# A nanobody against a mycobacterial DUF222 protein

The starting design was a 118-residue nanobody that had no well-defined seat on its target, a DUF222 domain-containing protein from Mycobacteriaceae. The sequence used may represent just one domain of that protein.

Target sequence: MGHDRLQAREAREQQRLENAYLELLKMAERVGQWAQMVYPVAQSGEPPATPLPSLELQADTAALVAAFGTDEVREMAEAWQSVVKQMITAAELVAWEEADPSGRRLSGISQRAIIHQLRPEEKRTRDALGAQVRSELAFGYRSTRVPTGVTRSYTIQPEQGPPTDEST

Starting nanobody: QVQLVESGGGLVQAGGSLRLSCVVSGSVEDDNRRGWYRQAPGKQRELVAAINSFDLTIYVDSVKGRFTISKDNAKKTVYLQMNSLKPEDTADYFCNLGPWFSSKNGVWGQGTQVTVSS

Predicted complex (target, then binder):
């Protein structure tokens, strides 16, 4: 009776986490396509044909991750989203500055150069997030235990001490 | 298709305040950039203030601390609160709405005149 209720609750929690992670991976792919193509340093031009997902969709995905993700995924998602926000801000400044007939810069720093500097950081943080998410989907949910004699990777978190228990 | 209607301009004495409004009508993409420009007699139009979808605000140095841009997405309206007005703020003020990340200018309003007397 108590064991069956615990397993049913764990199954529902796993399903919510898996759904949040799938939505996060989809969002990351769309944002990444935009980030790789927005305002290249050597060119003037229009934004890429692949538009940035709306802020509402980005916030919905962030809310799912905040509610159901692990601490590790939440931290990595926040790091990635911080870079994305900086890229969005810089891209808007490019749009304002290049539309200004006076030619006045709004800052002393080229916003196209800032985007160029941020582009590899966006990719690095996105790739790290994706790797963590996929690792957790493959290995990290089933149990707090790893059964003795089972060959498994236990890679969910960077723990400094050795594991003290058998787990599944 | 998209139209912008500015209001709130007028004649005011130096040190006074005005609040400009820009109402957006028609079909508008949810994610866009919005800003206020001004054009004084004999000068080129210049950006005054802008607001992005994350509520990040940008101001030209000459208005920092005196002007505040804000928006109300439910009303499709952008505001410019202008305090401590100076005669050099005298200009036609224009609202602009453009694609979120395009350097091309989008849609302009007809403008509203602000005159600041000494």
């Amino acid at each position: 009776m108590g064991h069956d209720r615990l397993q049913a609750r764990e199954a529902r929690e796993q399903q919510r986490l898996e759904n949040a992670y799938l939505e996060l991976l989809k969002m990351a792919e769309r944002v990444g396509q935009w980030a790789q193509m927005v305002y290249p340093v050597a060119q003037s031009g229009e934004p890429p044909a692949t538009p940035l997902p709306s802020l509402e969709l980005q916030a919905d995905t962030a809310a799912l991750v905040a509610a159901f993700g692990t601490d590790e995924v939440r931290e990595m998602a926040e790091a990635w989203q911080s870079v994305v926000k900086q890229m969005i801000t810089a891209a808007e400044l490019v749009a304002w500055e290049e539309a200004d007939p006076s030619g006045r810069r709004l800052s002393g720093i080229s916003q196209r150069a800032i985007i160029h500097q941020l582009r590899p950081e966006e990719k690095r943080t996105r790739d790290a997030l994706g790797a963590q998410v996929r690792s957790e989907l493959a290995f990290g949910y089933r149990s707090t235990r790893v059964p003795t004699g089972v060959t498994r990777s236990y890679t969910i978190q960077p723990e400094q001490g050795p594991p003290t228990d058998e787990s599944t | 298709q998209v139209q912008l209607v500015e209001s709130g301009g007028g004649l005011v004495q130096a040190g006074g305040s005005l609040r400009l409004s820009c109402v957006v009508s028609g079909s508008v993409e949810d994610d866009n950039r919005r800003g206020w420009y001004r054009q004084a007699p004999g000068k080129q139009r210049e950006l005054v203030a802008a607001i992005n979808s994350f509520d990040l605000t940008i101001y030209v140095d000459s208005v920092k601390g005196r002007f505040t841009i804000s928006k109300d997405n439910a009303k499709k309206t952008v505001y410019l609160q202008m305090n401590s007005l100076k005669p050099e703020d005298t200009a036609d003020y224009f609202c602009n709405l453009g694609p979120w990340f395009s350097s091309k200018n989008g849609v302009w309003g007809q403008g509203t005149q602000v005159t600041v007397s000494s």

All structures here are models, so every binding effect is a prediction and none a measurement. Residues are numbered sequentially along each chain, without an antibody numbering scheme. Each trial mutated the current lead, initially the starting design, and was compared with it.

## The binder's CDR loops

The first trial, G35V/F54M/K104H, changed a residue in each CDR, none of which had a dependable target contact. Predicted binding was worse than that of the current lead. The variant also lacked a clear placement, so the loss could not be traced to any one mutation.

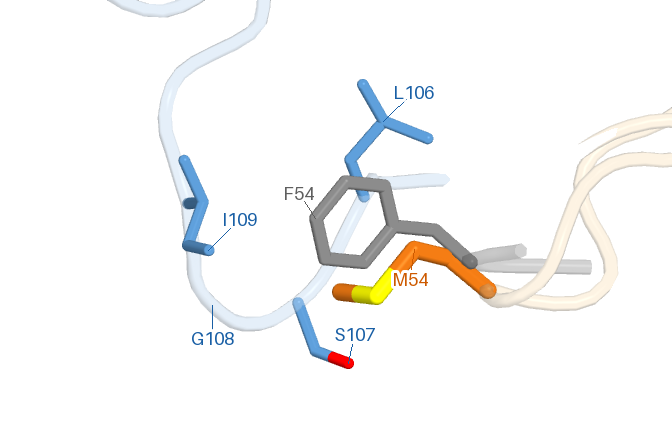
F54M near target Leu106, Ser107, Gly108 and Ile109, with the old binder laid onto the new pose; the old side chain is gray, the new one orange and target residues blue. Dashes in these pictures mark polar contacts in a single prediction; the text goes by what most predictions agree on, which may be fewer bonds.

R33N exchanged a long, positive CDR1 side chain, with no known partner, for a short neutral amide. With it, the nanobody likely ranked below the current lead as a binder. Its position on the target remained uncertain.

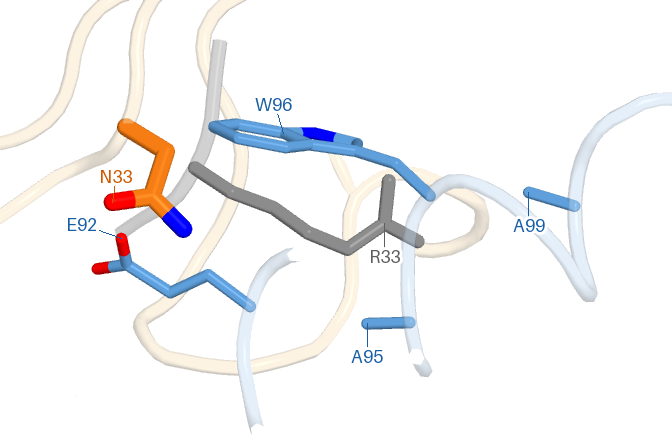
R33N with target Glu92, Ala95, Trp96 and Ala99.

R33Y put an aromatic ring in place of the same arginine. This variant was predicted to lose affinity, and it too found no settled position. Both replacements removed a positive charge, which may have mattered, though there were no reliable contacts to show it.

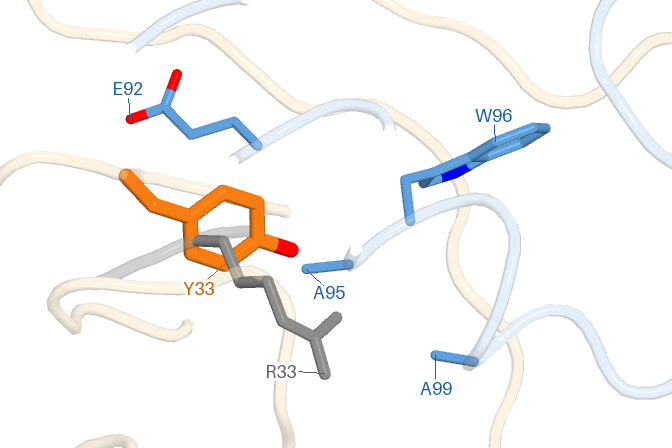
R33Y with target Glu92, Ala95, Trp96 and Ala99.

A50V/F54E/I58S made CDR2 more polar overall, at positions whose partners were undefined. The computed verdict was an impaired binder. No trustworthy interface emerged to explain why.

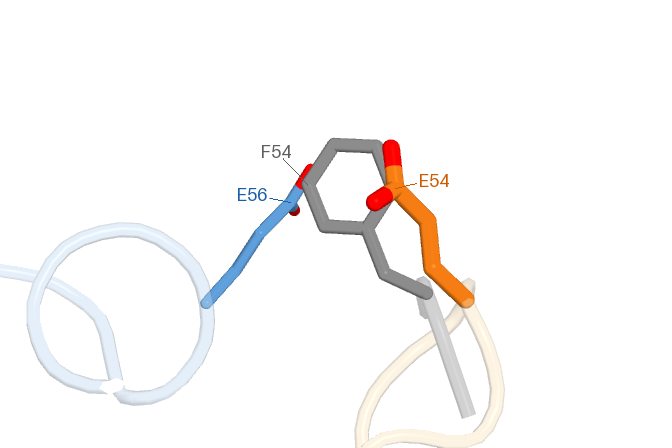
F54E near target Glu56, with the old binder laid onto the new pose.

R33Y/R34W/S53L replaced two CDR1 arginines and a CDR2 serine, all without established contacts, with bulky, largely hydrophobic residues. Modelled binding fell short of the current lead's. The extra hydrophobic surface did not give the nanobody a definite site.

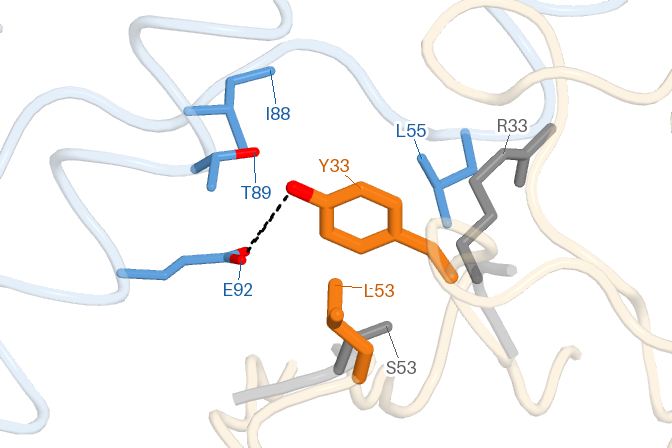
R33Y and S53L with target Leu55, Ile88, Thr89 and Glu92, the old binder laid onto the new pose.

S103F placed a large ring in CDR3, where the serine had no assignable partner. The variant likely ranked below the current lead. Its docking was again too uncertain to offer a reason.

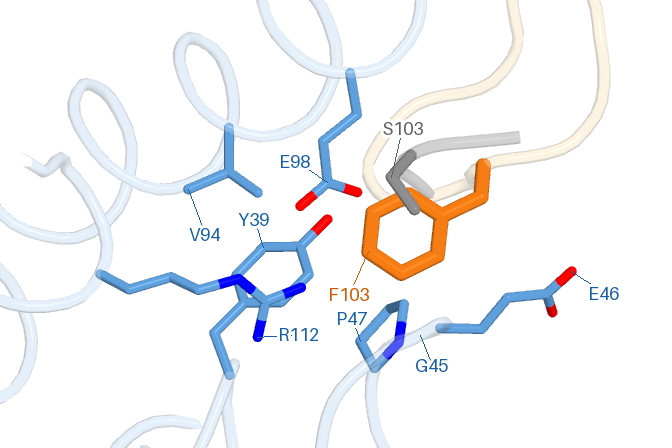
S103F with target Tyr39, Gly45, Glu46, Pro47, Val94, Glu98 and Arg112.

## Around the binder's CDR2

F54H swapped the CDR2 phenylalanine, whose contacts were undetermined, for a smaller, more polar ring. The variant lost predicted affinity. It had no convincing placement either, which left the loss unexplained.

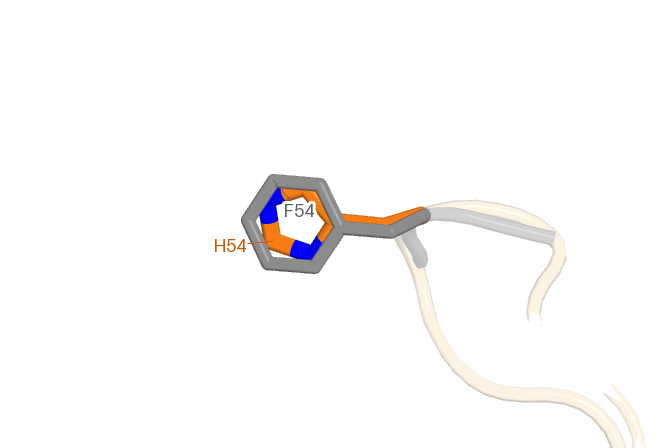
F54H, with the old binder laid onto the new pose and no target residue close enough to be drawn.

I58F replaced a branched aliphatic side chain, likewise without a defined partner, with an aromatic one. The prediction was a greatly improved binder, and it became the current lead. The nanobody now sat in a definite position along the target helix that includes Lys85 through Ala99. Binder Phe58 lay against Thr89, Leu93 and Trp96 on successive turns, and against Leu106 in the following loop. A broad, flat ring probably covered this mostly hydrophobic patch better than isoleucine could, giving the rest of the interface an anchor.

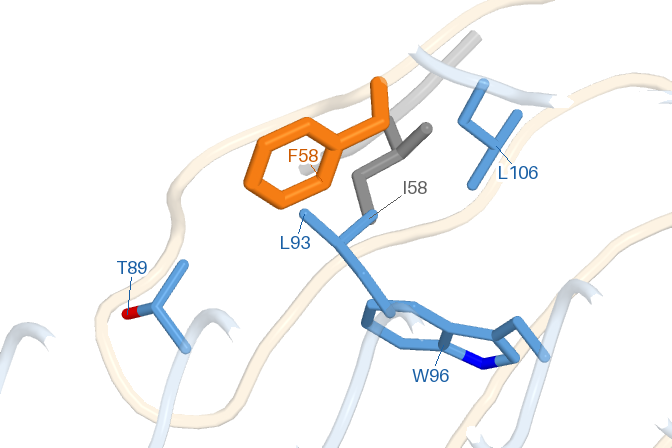
I58F with target Thr89, Leu93, Trp96 and Leu106.

L56E introduced a negative charge where the binder's leucine had only grazed target Thr89. Predicted binding was worse than that of the current lead, even though Glu56 made a salt bridge to target Lys85 and a hydrogen bond to Thr89. Binder Arg33 also gained a salt bridge to Glu92, and Tyr37 a contact with Trp96. Against this, binder Asn52 lost its hydrogen bond to Glu92, and Asp31 lost its hold on Ser54 and the Leu55 backbone. The new charge pairs may not have repaid these losses and the cost of stripping water from a carboxylate.

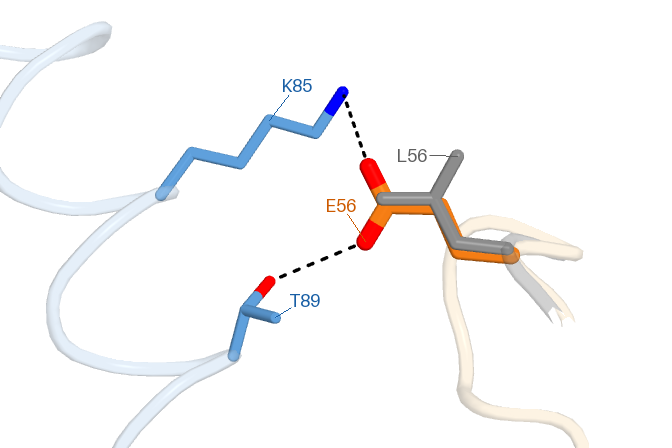
L56E with target Lys85 and Thr89.

F54Y added a hydroxyl to the binder ring that rested on target Leu55, Lys85 and Ile88. The variant likely ranked below the current lead. Tyrosine kept the same neighbours, and binder Ser53 reached Leu55. However, binder Asp31 and Tyr37 lost their hydrogen bonds to the backbones of Leu55 and Trp96, respectively, and Tyr37 left Asp100. The hydroxyl made no hydrogen bond to the target and may have nudged the whole binder out of its best fit.

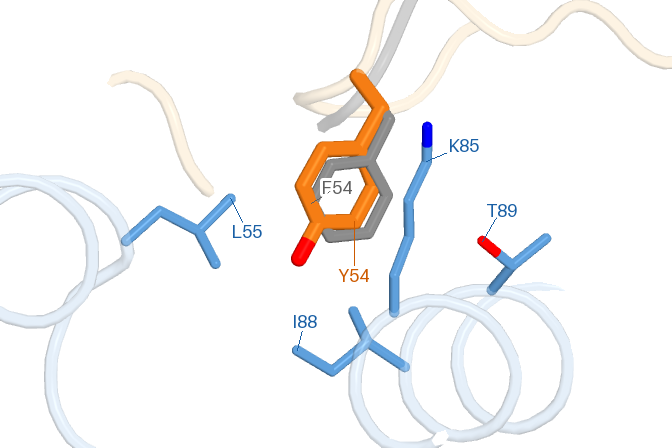
F54Y with target Leu55, Lys85, Ile88 and Thr89, the old binder laid onto the new pose.

R33Q/F54L/L56I altered binder Arg33, which lay on target Ala95 and Trp96, along with Phe54 on its Leu55 patch and Leu56 at the edge of Thr89. The variant was predicted to lose a great deal of affinity, and its placement became uncertain. Shrinking side chains at opposite ends of the helix may have loosened the grip, but the effects could not be separated. I58F alone remained the current lead.

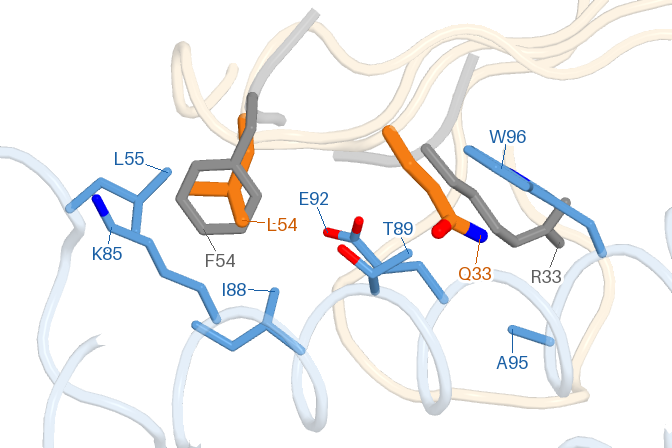
F54L and R33Q with target Leu55, Lys85, Ile88, Thr89, Glu92, Ala95 and Trp96.

## CDR3 against the target helix

W100G/S103P/G106Q reworked the binder's CDR3. Trp100 had contacted target Leu52, Leu55, Ile88 and Glu92, hydrogen bonding to the last. Ser103 had touched Glu98, while Gly106 had no lasting contact. The models indicated an improved binder, and all three mutations were carried forward.

Gly100 made no consistent contact, but Pro103 spread over target Ala95, Glu98 and Ala99, and Gln106 reached Ala99. Binder Arg33 also met Glu92 and framework Leu47 met Glu97, while Asp31 left Ser54. Glycine may have let the loop rearrange while proline stiffened it against the small alanines, although no mutation was tested alone. The tryptophan, for all its contacts, was dispensable in this combination.

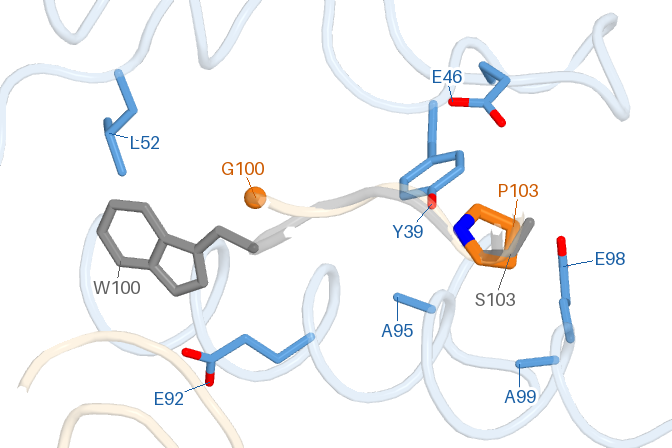
S103P and W100G with target Tyr39, Glu46, Leu52, Glu92, Ala95, Glu98 and Ala99.

G98L added a side chain at a CDR3 position that had made no persistent contact. Predicted binding was better than that of the current lead, and the variant took its place. Binder Leu98 settled against target Glu92, Ala95 and Trp96, probably filling a gap over the helix. Around it, binder Arg33 formed a salt bridge with Glu92, Ser102 touched Pro47, and Gln106 hydrogen bonded to the Ala95 backbone. The apparent gain outweighed lost contacts between binder Asp31 and Leu55, Tyr37 and Asp100, and Phe58 and Trp96.

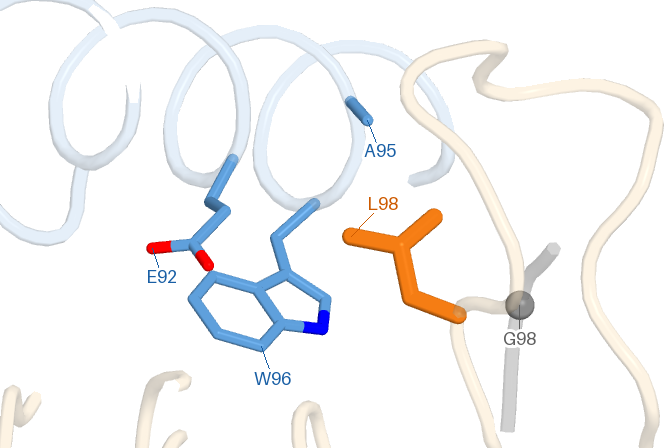
G98L with target Glu92, Ala95 and Trp96.

## The surroundings of target Glu92

S53N/F54W/F58M changed a run of CDR2 contacts. Binder Ser53 had hydrogen bonded to target Glu92 through both backbone and side chain. Phe54 had covered Leu55, Lys85 and Ile88, and Phe58 had covered Thr89, Leu93 and Leu106. The variant likely ranked far below the current lead and no longer docked in a defined way. Trading the ring at 58 for a flexible methionine was a plausible cause, given the effect of I58F, but crowding at 53 or 54 could also have contributed.

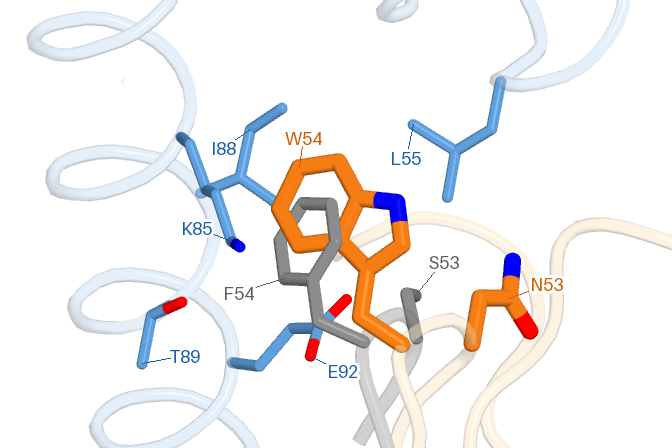
F54W and S53N with target Leu55, Lys85, Ile88, Thr89 and Glu92.

R34F/N52H/P103W put aromatic rings at three binder positions. Arg34 had only brushed target Trp96. Asn52 had hydrogen bonded to Thr89 and Glu92 while lying against Glu92 and Trp96, and Pro103 had rested on Ala95, Glu98 and Ala99. The variant suffered a large loss of predicted affinity, and no reliable binding position remained. Histidine may have broken the asparagine's hydrogen bonds, or tryptophan may have been too large for the proline's place; the trial could not distinguish these.

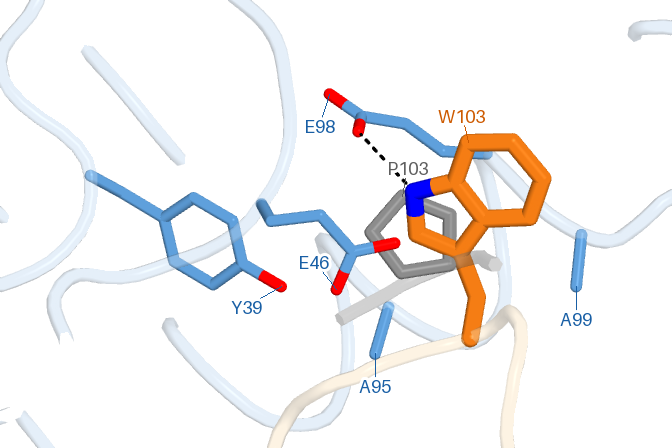
P103W with target Tyr39, Glu46, Ala95, Glu98 and Ala99.

## The complete interface

The best design overall carried I58F/G98L/W100G/S103P/G106Q. It was predicted to bind far better than the start, with a confidently modelled interface.

Final nanobody: QVQLVESGGGLVQAGGSLRLSCVVSGSVEDDNRRGWYRQAPGKQRELVAAINSFDLTFYVDSVKGRFTISKDNAKKTVYLQMNSLKPEDTADYFCNLLPGFSPKNQVWGQGTQVTVSS

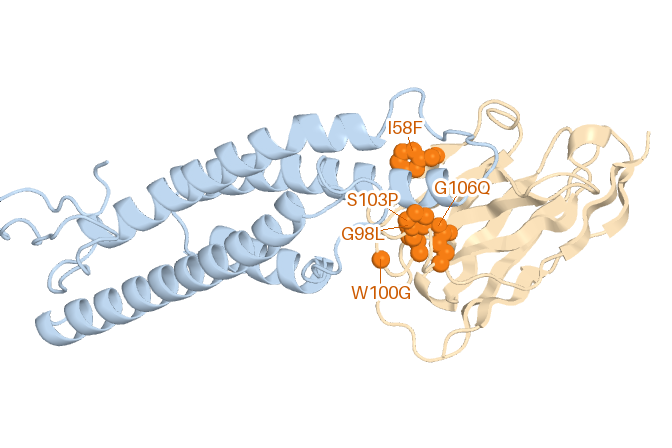
The whole final complex, with the target pale blue, the binder pale orange and side chains that differ from the start shown as orange spheres.

The predictions favor a binder that covers the target helix from Lys85 to Ala99 with well-fitted hydrophobic side chains. The clearest evidence supports phenylalanine at binder position 58, over Thr89, Leu93 and Leu106, and leucine at 98, over Glu92, Ala95 and Trp96. Phenylalanine also suits position 54, beside Leu55 and Ile88. Binder Phe101, never varied, lay among target Trp34, Leu52, Ile88, Ala91 and Glu92. In CDR3, the models prefer Gly100, Pro103 and Gln106 as a set.

Target Glu92 was the polar centre, held by binder Arg33, Asn52 and Ser53, which argues for keeping a positive charge and compact hydrogen-bonding groups there. The framework extended the interface: binder Tyr37 bonded to the Trp96 backbone, Leu47 lay against Trp96 and the following loop, and Glu46 paired with target Arg104.

The predictions weigh against a more polar ring at binder position 54, and against glutamate at 56 despite its salt bridge. Bulky aromatics at 103 and combined changes to the residues gripping the helix also fared poorly, though with less certainty about the cause.